The starting design is a nanobody of 114 residues that sits with all three of its CDR loops against a bacterial archease domain-containing protein. Every structure and binding effect described here is a computed prediction, and none has been measured.

Target sequence: MKSYKILDHTADIGIEVCGKTKKEALANTVEAMFDLIADSENISVVQEKHLTITGADTADMLINLLREALYLFHADAWLCKRCEILELNDEKVAARVFGEPYAAKKHQLKMEIKAVTYHTLKIERVEKGWRARVIFDV

Starting design: QVQLVESGGGLVQAGGSLRLSCAASGSDRPFIDMGWYRQAPGKQRELVAAITIFLRTKYADSVKGRFTLSRDNAKNTVYLQMNSLKPEDTAVYYCNVRRGESYWGQGTQVTVSS

Co-folded model of the target and the binder:
């Protein structure tokens, strides 16, 4: 007999994102995350927001950046179209994000991303640039 | 200023149905989560049903199969269809919406008679 109930799991999803520079890899990862949430082609650049992120290393700064950007959706239903990394050093990422609030008549939501996870999180130099790997809890 | 307008409560005989509505106004931005809680006299407020902006739902065990929650993102409105009502469903029903912070309606009385 069992004294417990198995709860529903959401499936995890992973992405691999490349960039020719470390800044580009970070920016492309933010943009990819939002393309999972809603088709990027339907998101217009109407507003910009500024994010300043700290972390212990580049991977830590990547996840913190993704979490702050995801929070824009969770807090305000705000969708990111484009990301620019203004400054990146050993301690800090400064970024601008461009997009608009979700509108039901304009945007078709695709995938709910509940959280960005540390599971196998990686950003590393590769032959032709930089590669990031991130797993989302969906 | 966010304002929630609840409607659809009232008195109904056991086995009957009611449909609650909650329209959010005073904000152009949609809410991430919307739902209903209820509180019977002498009891704590409990979750009845919640629905995310992605239309994913969650129901209390006591209402599963009898209540159906839906939302219209364009109208920023959430609906609770309550079927097969029982006297134990008698409570004040509160609309709850969340976007960062939570906002609560004033409550609407549902009374189910034997």
């Amino acid at each position: 007999m069992k004294s417990y109930k198995i709860l529903d799991h959401t499936a995890d999803i992973g992405i691999e994102v490349c960039g020719k520079t470390k800044k580009e890899a970070l920016a492309n990862t933010v943009e990819a995350m939002f393309d999972l949430i809603a088709d990027s082609e339907n998101i217009s650049v109407v507003q910009e927001k500024h994010l300043t992120i700290t972390g212990a290393d580049t991977a830590d700064m990547l996840i913190n950046l993704l979490r702050e950007a995801l929070y824009l959706f969770h807090a305000d239903a705000w969708l990111c179209k484009r990301c620019e990394i203004l400054e990146l050093n050993d301690e800090k990422v400064a970024a601008r994000v461009f997009g608009e609030p979700y509108a039901a008549k304009k945007h078709q939501l695709k995938m709910e991303i509940k959280a960005v996870t540390y599971h196998t999180l990686k950003i590393e130099r590769v032959e032709k640039g930089w590669r990031a790997r991130v797993i989302f809890d969906v | 200023q966010v304002q929630l307008v609840e409607s659809g409560g009232g008195l109904v005989q056991a086995g009957g149905s009611l449909r609650l509505s909650c329209a959010a106004s005073g904000s152009d931005r949609p809410f991430i989560d919307m739902g209903w809680y209820r509180q019977a006299p002498g009891k704590q407020r409990e979750l009845v049903a919640a629905i995310t902006i992605f239309l994913r739902t969650k129901y209390a065990d006591s209402v599963k199969g009898r209540f159906t929650l839906s939302r219209d993102n364009a109208k920023n409105t959430v609906y609770l269809q309550m079927n097969s009502l029982k006297p134990e469903d008698t409570a004040v029903y509160y609309c709850n919406v969340r976007r960062g912070e939570s906002y609560w309606g004033q409550g609407t009385q549902v009374t189910v008679s034997s």

Residues are numbered sequentially along each chain, not by an antibody scheme. In CDR1, Arg29 forms a salt bridge with target Asp76, Pro30 rests on target Tyr102, and Ile32 meets target Phe73, His74 and Ala77. In CDR2, Ile53 and Phe54 cover a largely hydrophobic patch around target Phe73 and Leu109, while Arg56 pairs with target Glu112. From CDR3, Arg99 leans against target Asp76. Each design is made from the best so far, the incumbent, and compared with it.

The first design changes proline 30 to valine, at the CDR1 contact with target Tyr102. The mutation is predicted to strengthen binding, and this design becomes the incumbent. Val30 lies against the same tyrosine, while binder Ile32 loses touch with target Phe73. The contacts do not explain the gain, though replacing proline may let the loop settle more comfortably.

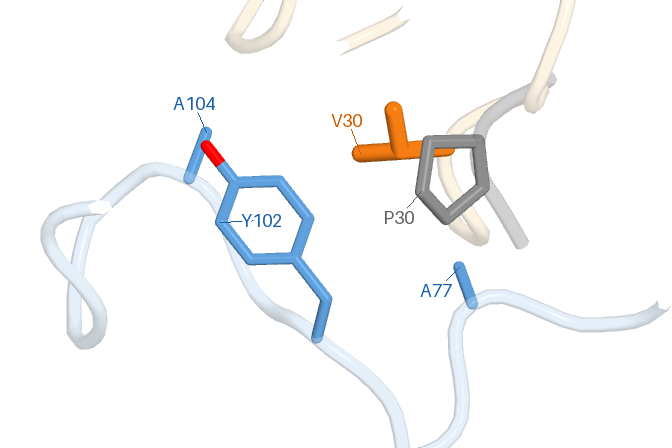
Proline 30 to valine near target Ala77, Tyr102 and Ala104, with the old side chain gray, the new one orange and target residues blue. Only one of the repeated predictions is pictured each time, with dashes for its possible hydrogen bonds; the discussion ignores those that don't recur across predictions.

Isoleucine 53 to leucine reshapes a CDR2 side chain that touches target Phe73, Tyr102 and Leu109. The modelled interaction gets weaker, so Ile53 stays. Leucine reaches the same partners and is similarly hydrophobic, which suggests that the position of the branch matters to the fit.

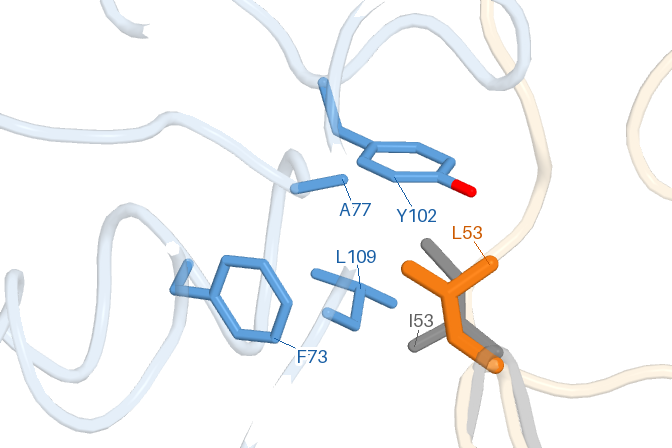
Isoleucine 53 to leucine among target Phe73, Ala77, Tyr102 and Leu109.

The next design combines isoleucine 32 to methionine with phenylalanine 54 to tyrosine. In the incumbent, Ile32 touches target His74 and Ala77, and Phe54 lies against target Phe73, Leu109, Met111 and Glu112. The predicted effect is negative, and neither is kept. Met32 adds target Phe73, but Tyr54 lacks the contact with target Met111, and binder Ile53 parts from Phe73. The larger side chains may disturb their shared packing, though this design cannot say which is responsible.

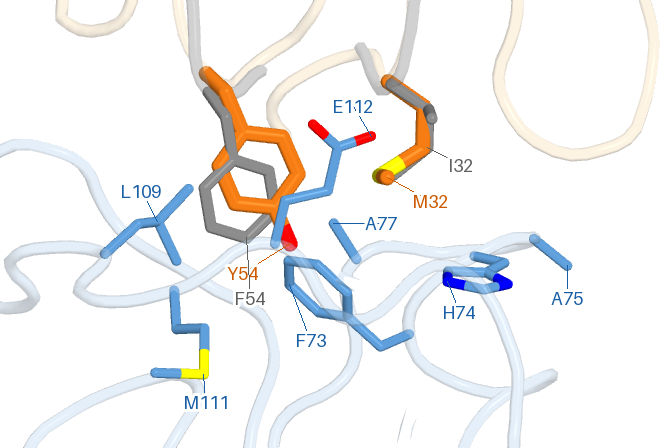
Isoleucine 32 to methionine and phenylalanine 54 to tyrosine, with target residues including Phe73, His74, Leu109 and Met111.

Valine 30 to leucine adds a carbon to the side chain resting on target Tyr102. This is predicted to weaken binding greatly, and Val30 remains. The nanobody can no longer be placed reliably on the target. One possibility is that the site has room for compact proline or valine but not for a longer chain.

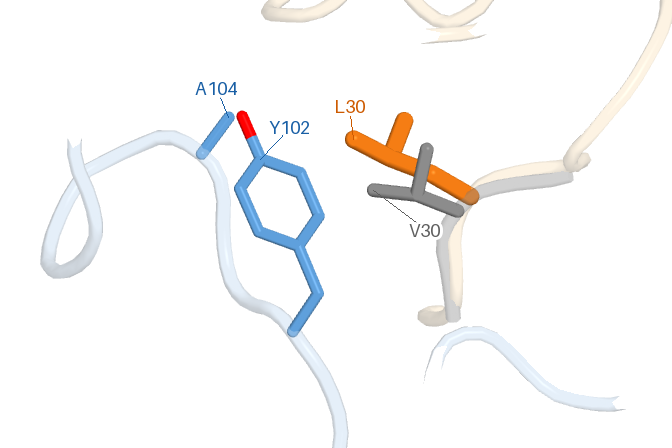
Valine 30 to leucine beside target Tyr102 and Ala104.

In CDR3, arginine 99 to lysine alters a residue that, in the incumbent, both leans on target Asp76 and forms a salt bridge with it. Predicted binding weakens, and the incumbent stands. Lys99 still touches the aspartate but makes no bridge, so it may bring a charge to the interface without adequate compensation.

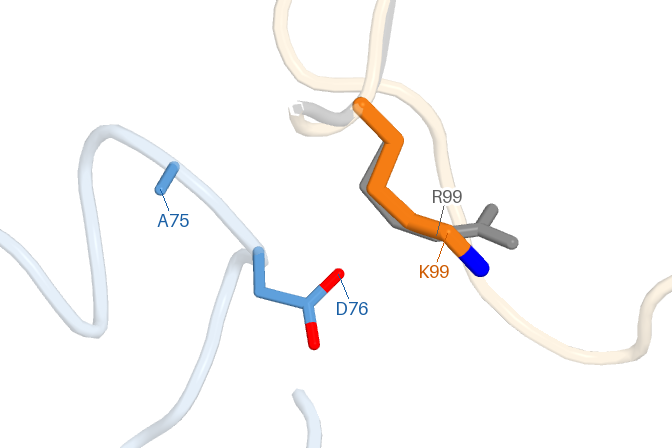
Arginine 99 to lysine next to target Ala75 and Asp76.

Arginine 56 to histidine replaces the CDR2 residue that pairs with target Glu112 and sits near the like charge of target Lys114. The modelled interaction is about the same, and Arg56 is retained. His56 lies against the glutamate and hydrogen bonds to it. That bond and relief from repulsion plausibly offset the lost salt bridge.

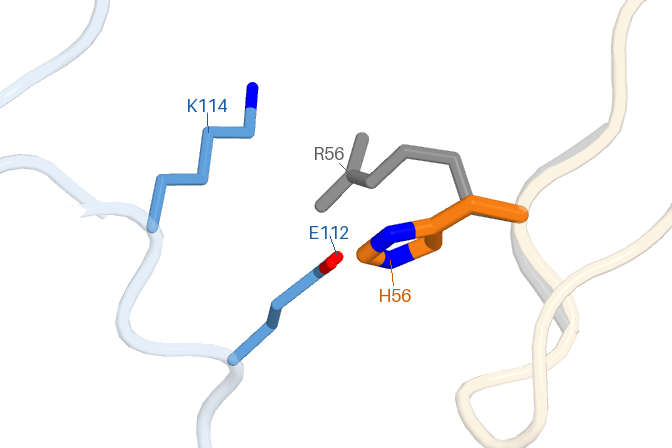
Arginine 56 to histidine with target Glu112 and Lys114.

Arginine 29 to tyrosine comes together with arginine 98 to leucine. Arg29 holds target Asp76 by a salt bridge and a hydrogen bond to its backbone, and also rests on target Pro101; Arg98, in CDR3, only grazes target His74. The predicted effect is strongly negative, and the pair is dropped. No dependable binding geometry emerges. Losing the hold on Asp76 is a plausible cause, but the mutations cannot be judged separately.

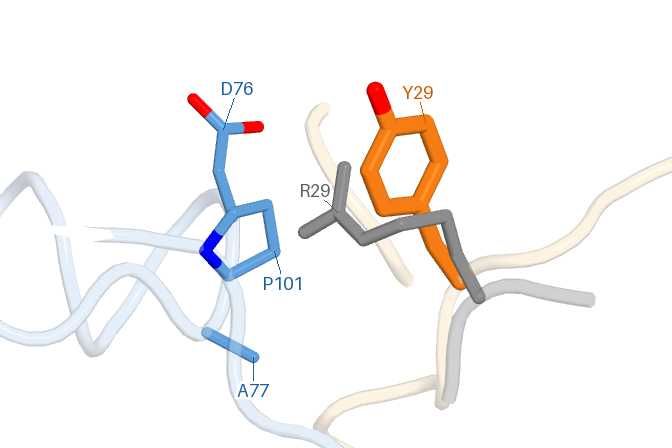
Arginine 29 to tyrosine near target Asp76, Ala77 and Pro101.

Phenylalanine 54 to lysine exchanges the ring that lies against target Phe73, Leu109, Met111 and Glu112 for a flexible, charged chain. The modelled interaction gets much weaker, so Phe54 stays. The variant's position on the target is uncertain. Despite the nearby glutamate, this patch probably needs a broad nonpolar face and penalizes burial of a charge.

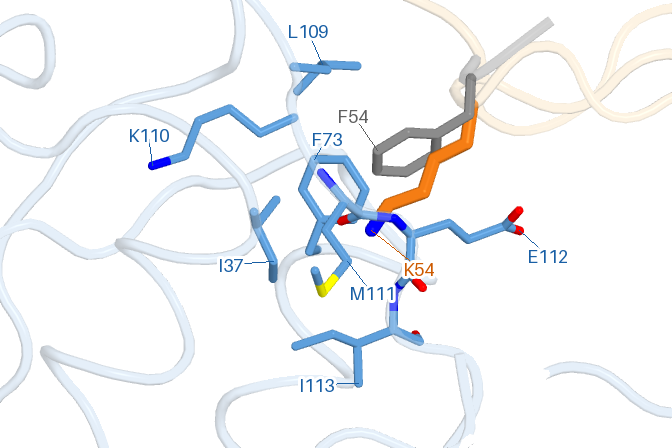
Phenylalanine 54 to lysine, laid onto the earlier design's pose, with target residues including Phe73, Leu109, Met111 and Glu112.

Phenylalanine 54 to tyrosine, now alone, adds a hydroxyl to the same ring on the same patch. Predicted binding is essentially unchanged, and the incumbent keeps its place. Tyr54 preserves the contacts with target Phe73, Leu109, Met111 and Glu112. Either ring seems to serve, so the earlier paired loss probably arises from Met32, by itself or in combination with the tyrosine.

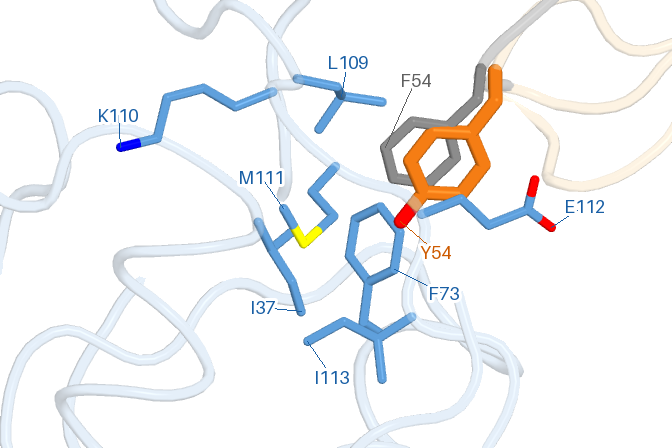
Phenylalanine 54 to tyrosine, with target residues including Ile37, Phe73, Leu109 and Met111.

Leucine 55 to glycine and lysine 58 to asparagine change CDR2 residues that have no lasting contact with the target. Together they are predicted to strengthen binding, and both enter the incumbent. Neither new residue engages the target steadily, but the binder's framework residue Asn73 gains a hydrogen bond to target Tyr102. The effect seems indirect, perhaps through loop conformation, and cannot be assigned to either mutation.

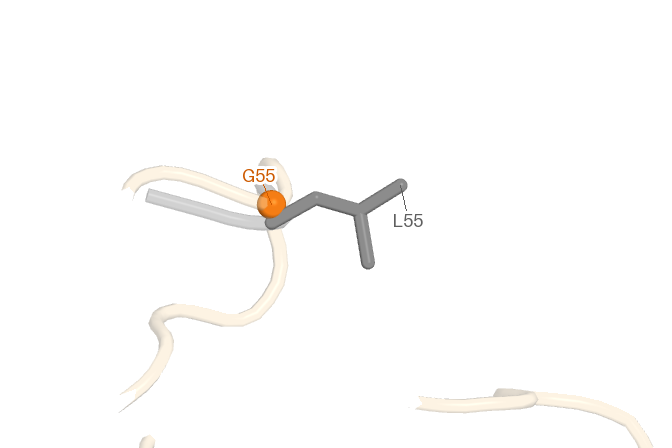
Leucine 55 to glycine, with no target residue near enough to be drawn.

Arginine 29 to valine puts a short hydrocarbon where the side chain reaches target Asp76 and Pro101. The predicted effect is negative, and the arginine is kept. Val29 has no persistent partner on the target, so the lost salt bridge, hydrogen bond and packing likely account for the decline.

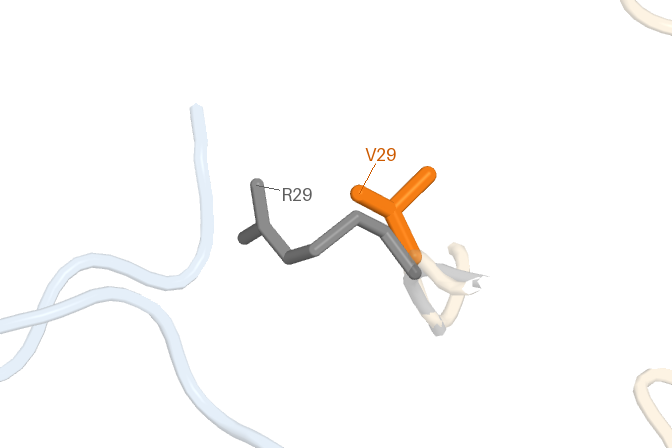
Arginine 29 to valine, with the old binder laid onto the new pose and no target residue near enough to be drawn.

Arginine 29 to lysine offers a different positive group for those same contacts with target Asp76 and Pro101. The modelled interaction weakens here too, leaving the incumbent as it is. Lys29 finds no steady contact, although binder Arg99 gains a hydrogen bond to the backbone of Asp76. Charge alone appears insufficient; arginine's reach and its flat, hydrogen-bonding guanidinium group probably matter.

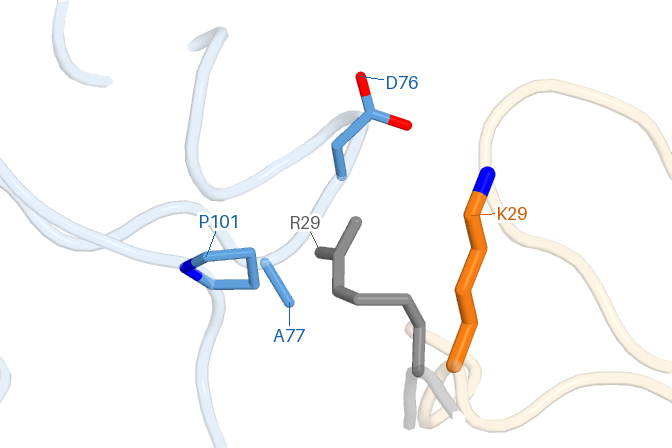
Arginine 29 to lysine near target Asp76, Ala77 and Pro101.

Another design joins isoleucine 32 to methionine with threonine 52 to isoleucine. Ile32 touches target His74 and Ala77, while Thr52 in CDR2 just brushes target Glu112. The pair is predicted to weaken binding sharply and is set aside. Met32 again adds target Phe73, and Ile52 presses against Glu112, so added contact is no guarantee of benefit. A nonpolar group beside a carboxylate may be costly, but Ile52 is not tested alone.

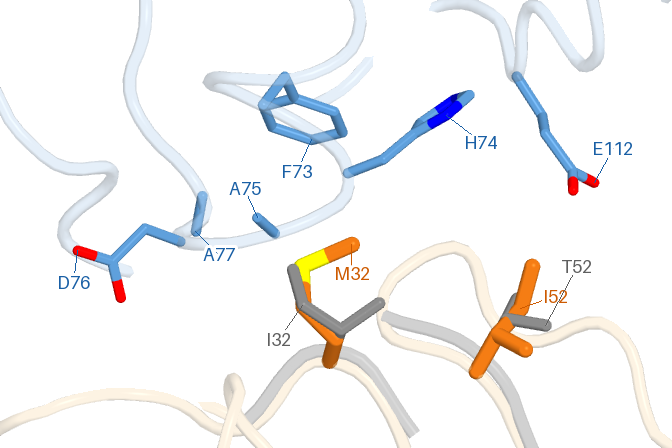
Isoleucine 32 to methionine and threonine 52 to isoleucine, with target residues including Phe73, His74, Ala77 and Glu112.

Within CDR1, arginine 29 to lysine is paired with isoleucine 32 to valine. The former residue engages target Asp76 and Pro101, the latter target His74 and Ala77. Predicted binding gets weaker, and neither mutation is adopted. Lys29 again disengages, and Val32 trades His74 for Asp76. Binder Arg98 and Arg99 gain hydrogen bonds to the backbones of target His74 and Asp76 respectively, but Arg99 loses its salt bridge. Since Lys29 alone is unfavorable, the valine's contribution is unclear.

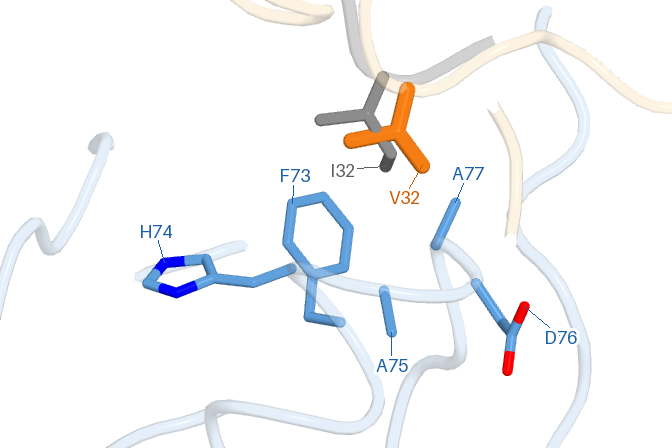
Isoleucine 32 to valine beside target Phe73 through Ala77.

Arginine 99 to leucine makes the CDR3 residue that touches and ion-pairs with target Asp76 nonpolar. The modelled interaction gets stronger, and Leu99 is carried forward. It still lies against Asp76, while binder Ile32 regains target Phe73 and binder Arg98 hydrogen bonds to the backbone of target His74. The bond from binder Asn73 to target Tyr102 disappears. With Arg29 already pairing with the aspartate, leucine may supply close packing without the poorly compensated charge that lysine brings to position 99.

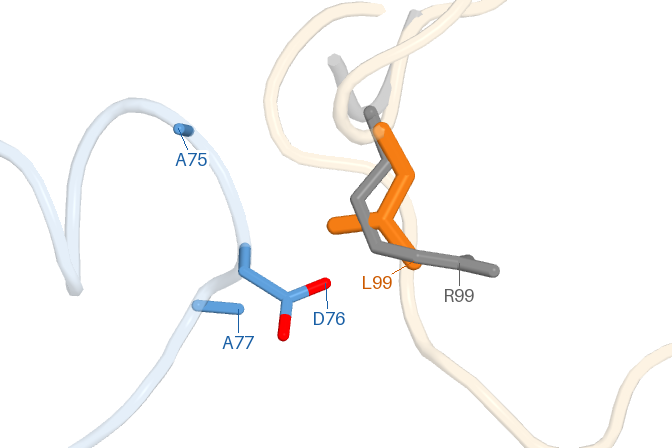
Arginine 99 to leucine next to target Ala75, Asp76 and Ala77.

Isoleucine 53 to valine and leucine 99 to alanine shorten, respectively, the side chain on target Phe73, Tyr102 and Leu109 and the one on target Asp76. The predicted effect is large and negative, so the incumbent holds. Val53 keeps its partners, but Ala99 only skims target Ala75 and Asp76, and binder Arg29 loses both its hydrogen bond to the Asp76 backbone and its contact with target Pro101. Looser packing is a likely cause, with each mutation's share unknown.

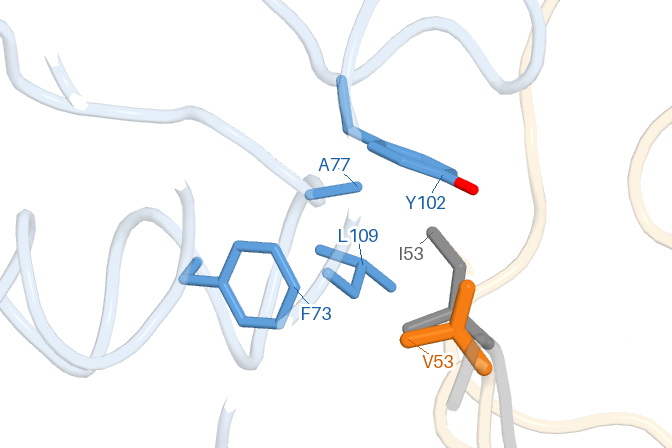
Isoleucine 53 to valine among target Phe73, Ala77, Tyr102 and Leu109.

Isoleucine 32 to leucine accompanies a return of leucine 99 to arginine. Ile32 now touches target Phe73, His74 and Ala77, and Leu99 touches target Asp76. The modelled interaction becomes far weaker, and both mutations are discarded. Arg99 recovers its salt bridge, but Leu32 shifts onto target Ala75, Asp76 and Ala77, and binder Arg98 loses its bond to His74. The reversion undoes an earlier gain, and the shifted packing at position 32 may add to the cost.

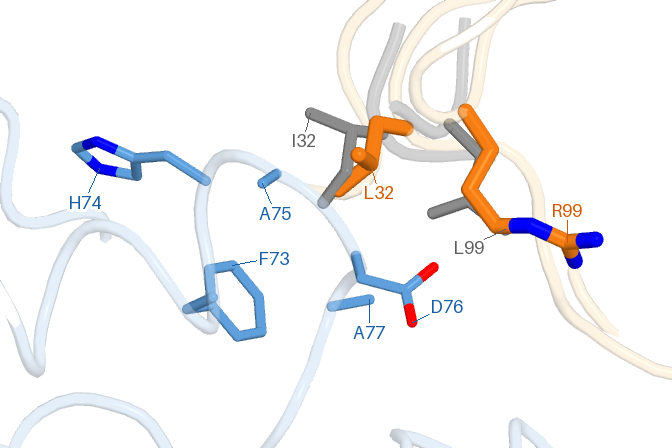
Isoleucine 32 to leucine and leucine 99 to arginine beside target Phe73 through Ala77.

Phenylalanine 54 to methionine substitutes a flexible hydrophobic chain for the ring on target Phe73, Leu109, Met111 and Glu112. It is predicted to weaken binding substantially, and Phe54 is retained. Met54 picks up target Lys110 but loses target Phe73, as does binder Ile32. Taken with the tyrosine and lysine variants, this suggests a need for an aromatic ring, beyond hydrophobicity alone.

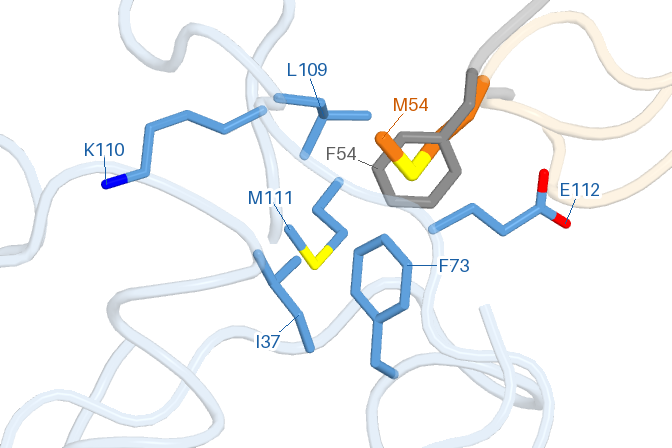
Phenylalanine 54 to methionine, with target residues including Phe73, Leu109, Lys110 and Met111.

The best design overall carries proline 30 to valine, leucine 55 to glycine, lysine 58 to asparagine and arginine 99 to leucine. It is predicted to bind much more strongly than the starting design, and its interface is modelled with confidence.

Final design: QVQLVESGGGLVQAGGSLRLSCAASGSDRVFIDMGWYRQAPGKQRELVAAITIFGRTNYADSVKGRFTLSRDNAKNTVYLQMNSLKPEDTAVYYCNVRLGESYWGQGTQVTVSS

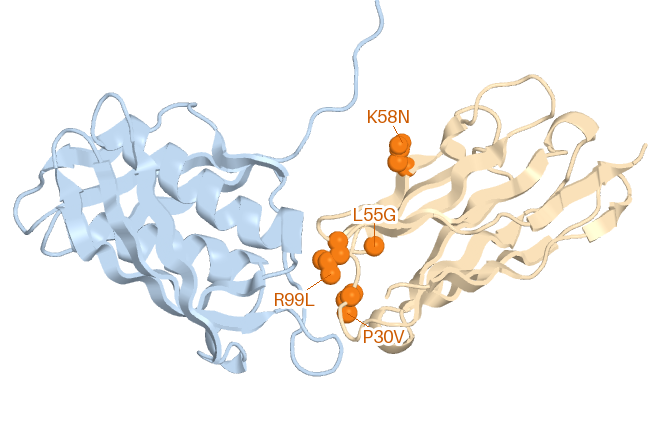
The whole final complex, with the target pale blue, the binder pale orange and side chains that differ from the start as orange spheres.

The predictions favor a binder that fits closely around target Phe73, Tyr102 and Leu109. That means an aromatic ring at binder position 54, either phenylalanine or tyrosine, isoleucine at 53 and a compact valine at 30. Isoleucine also appears preferable at 32, although its replacements are seen only alongside other mutations. Glycine 55 and asparagine 58 are favored as a pair, despite making no steady target contact.

Along target His74 to Asp76, the favored arrangement has binder Arg29 supplying the salt bridge and Leu99 the packing, while binder Arg98 and Gly100 hydrogen bond to the backbones of target His74 and Ala75. Binder position 56 accepts arginine or histidine opposite target Glu112. The predictions argue against lysine or methionine at 54, leucine at 30 or 53, lysine at 99, shortening 53 and 99 together, and giving up arginine at 29, even for another positive charge.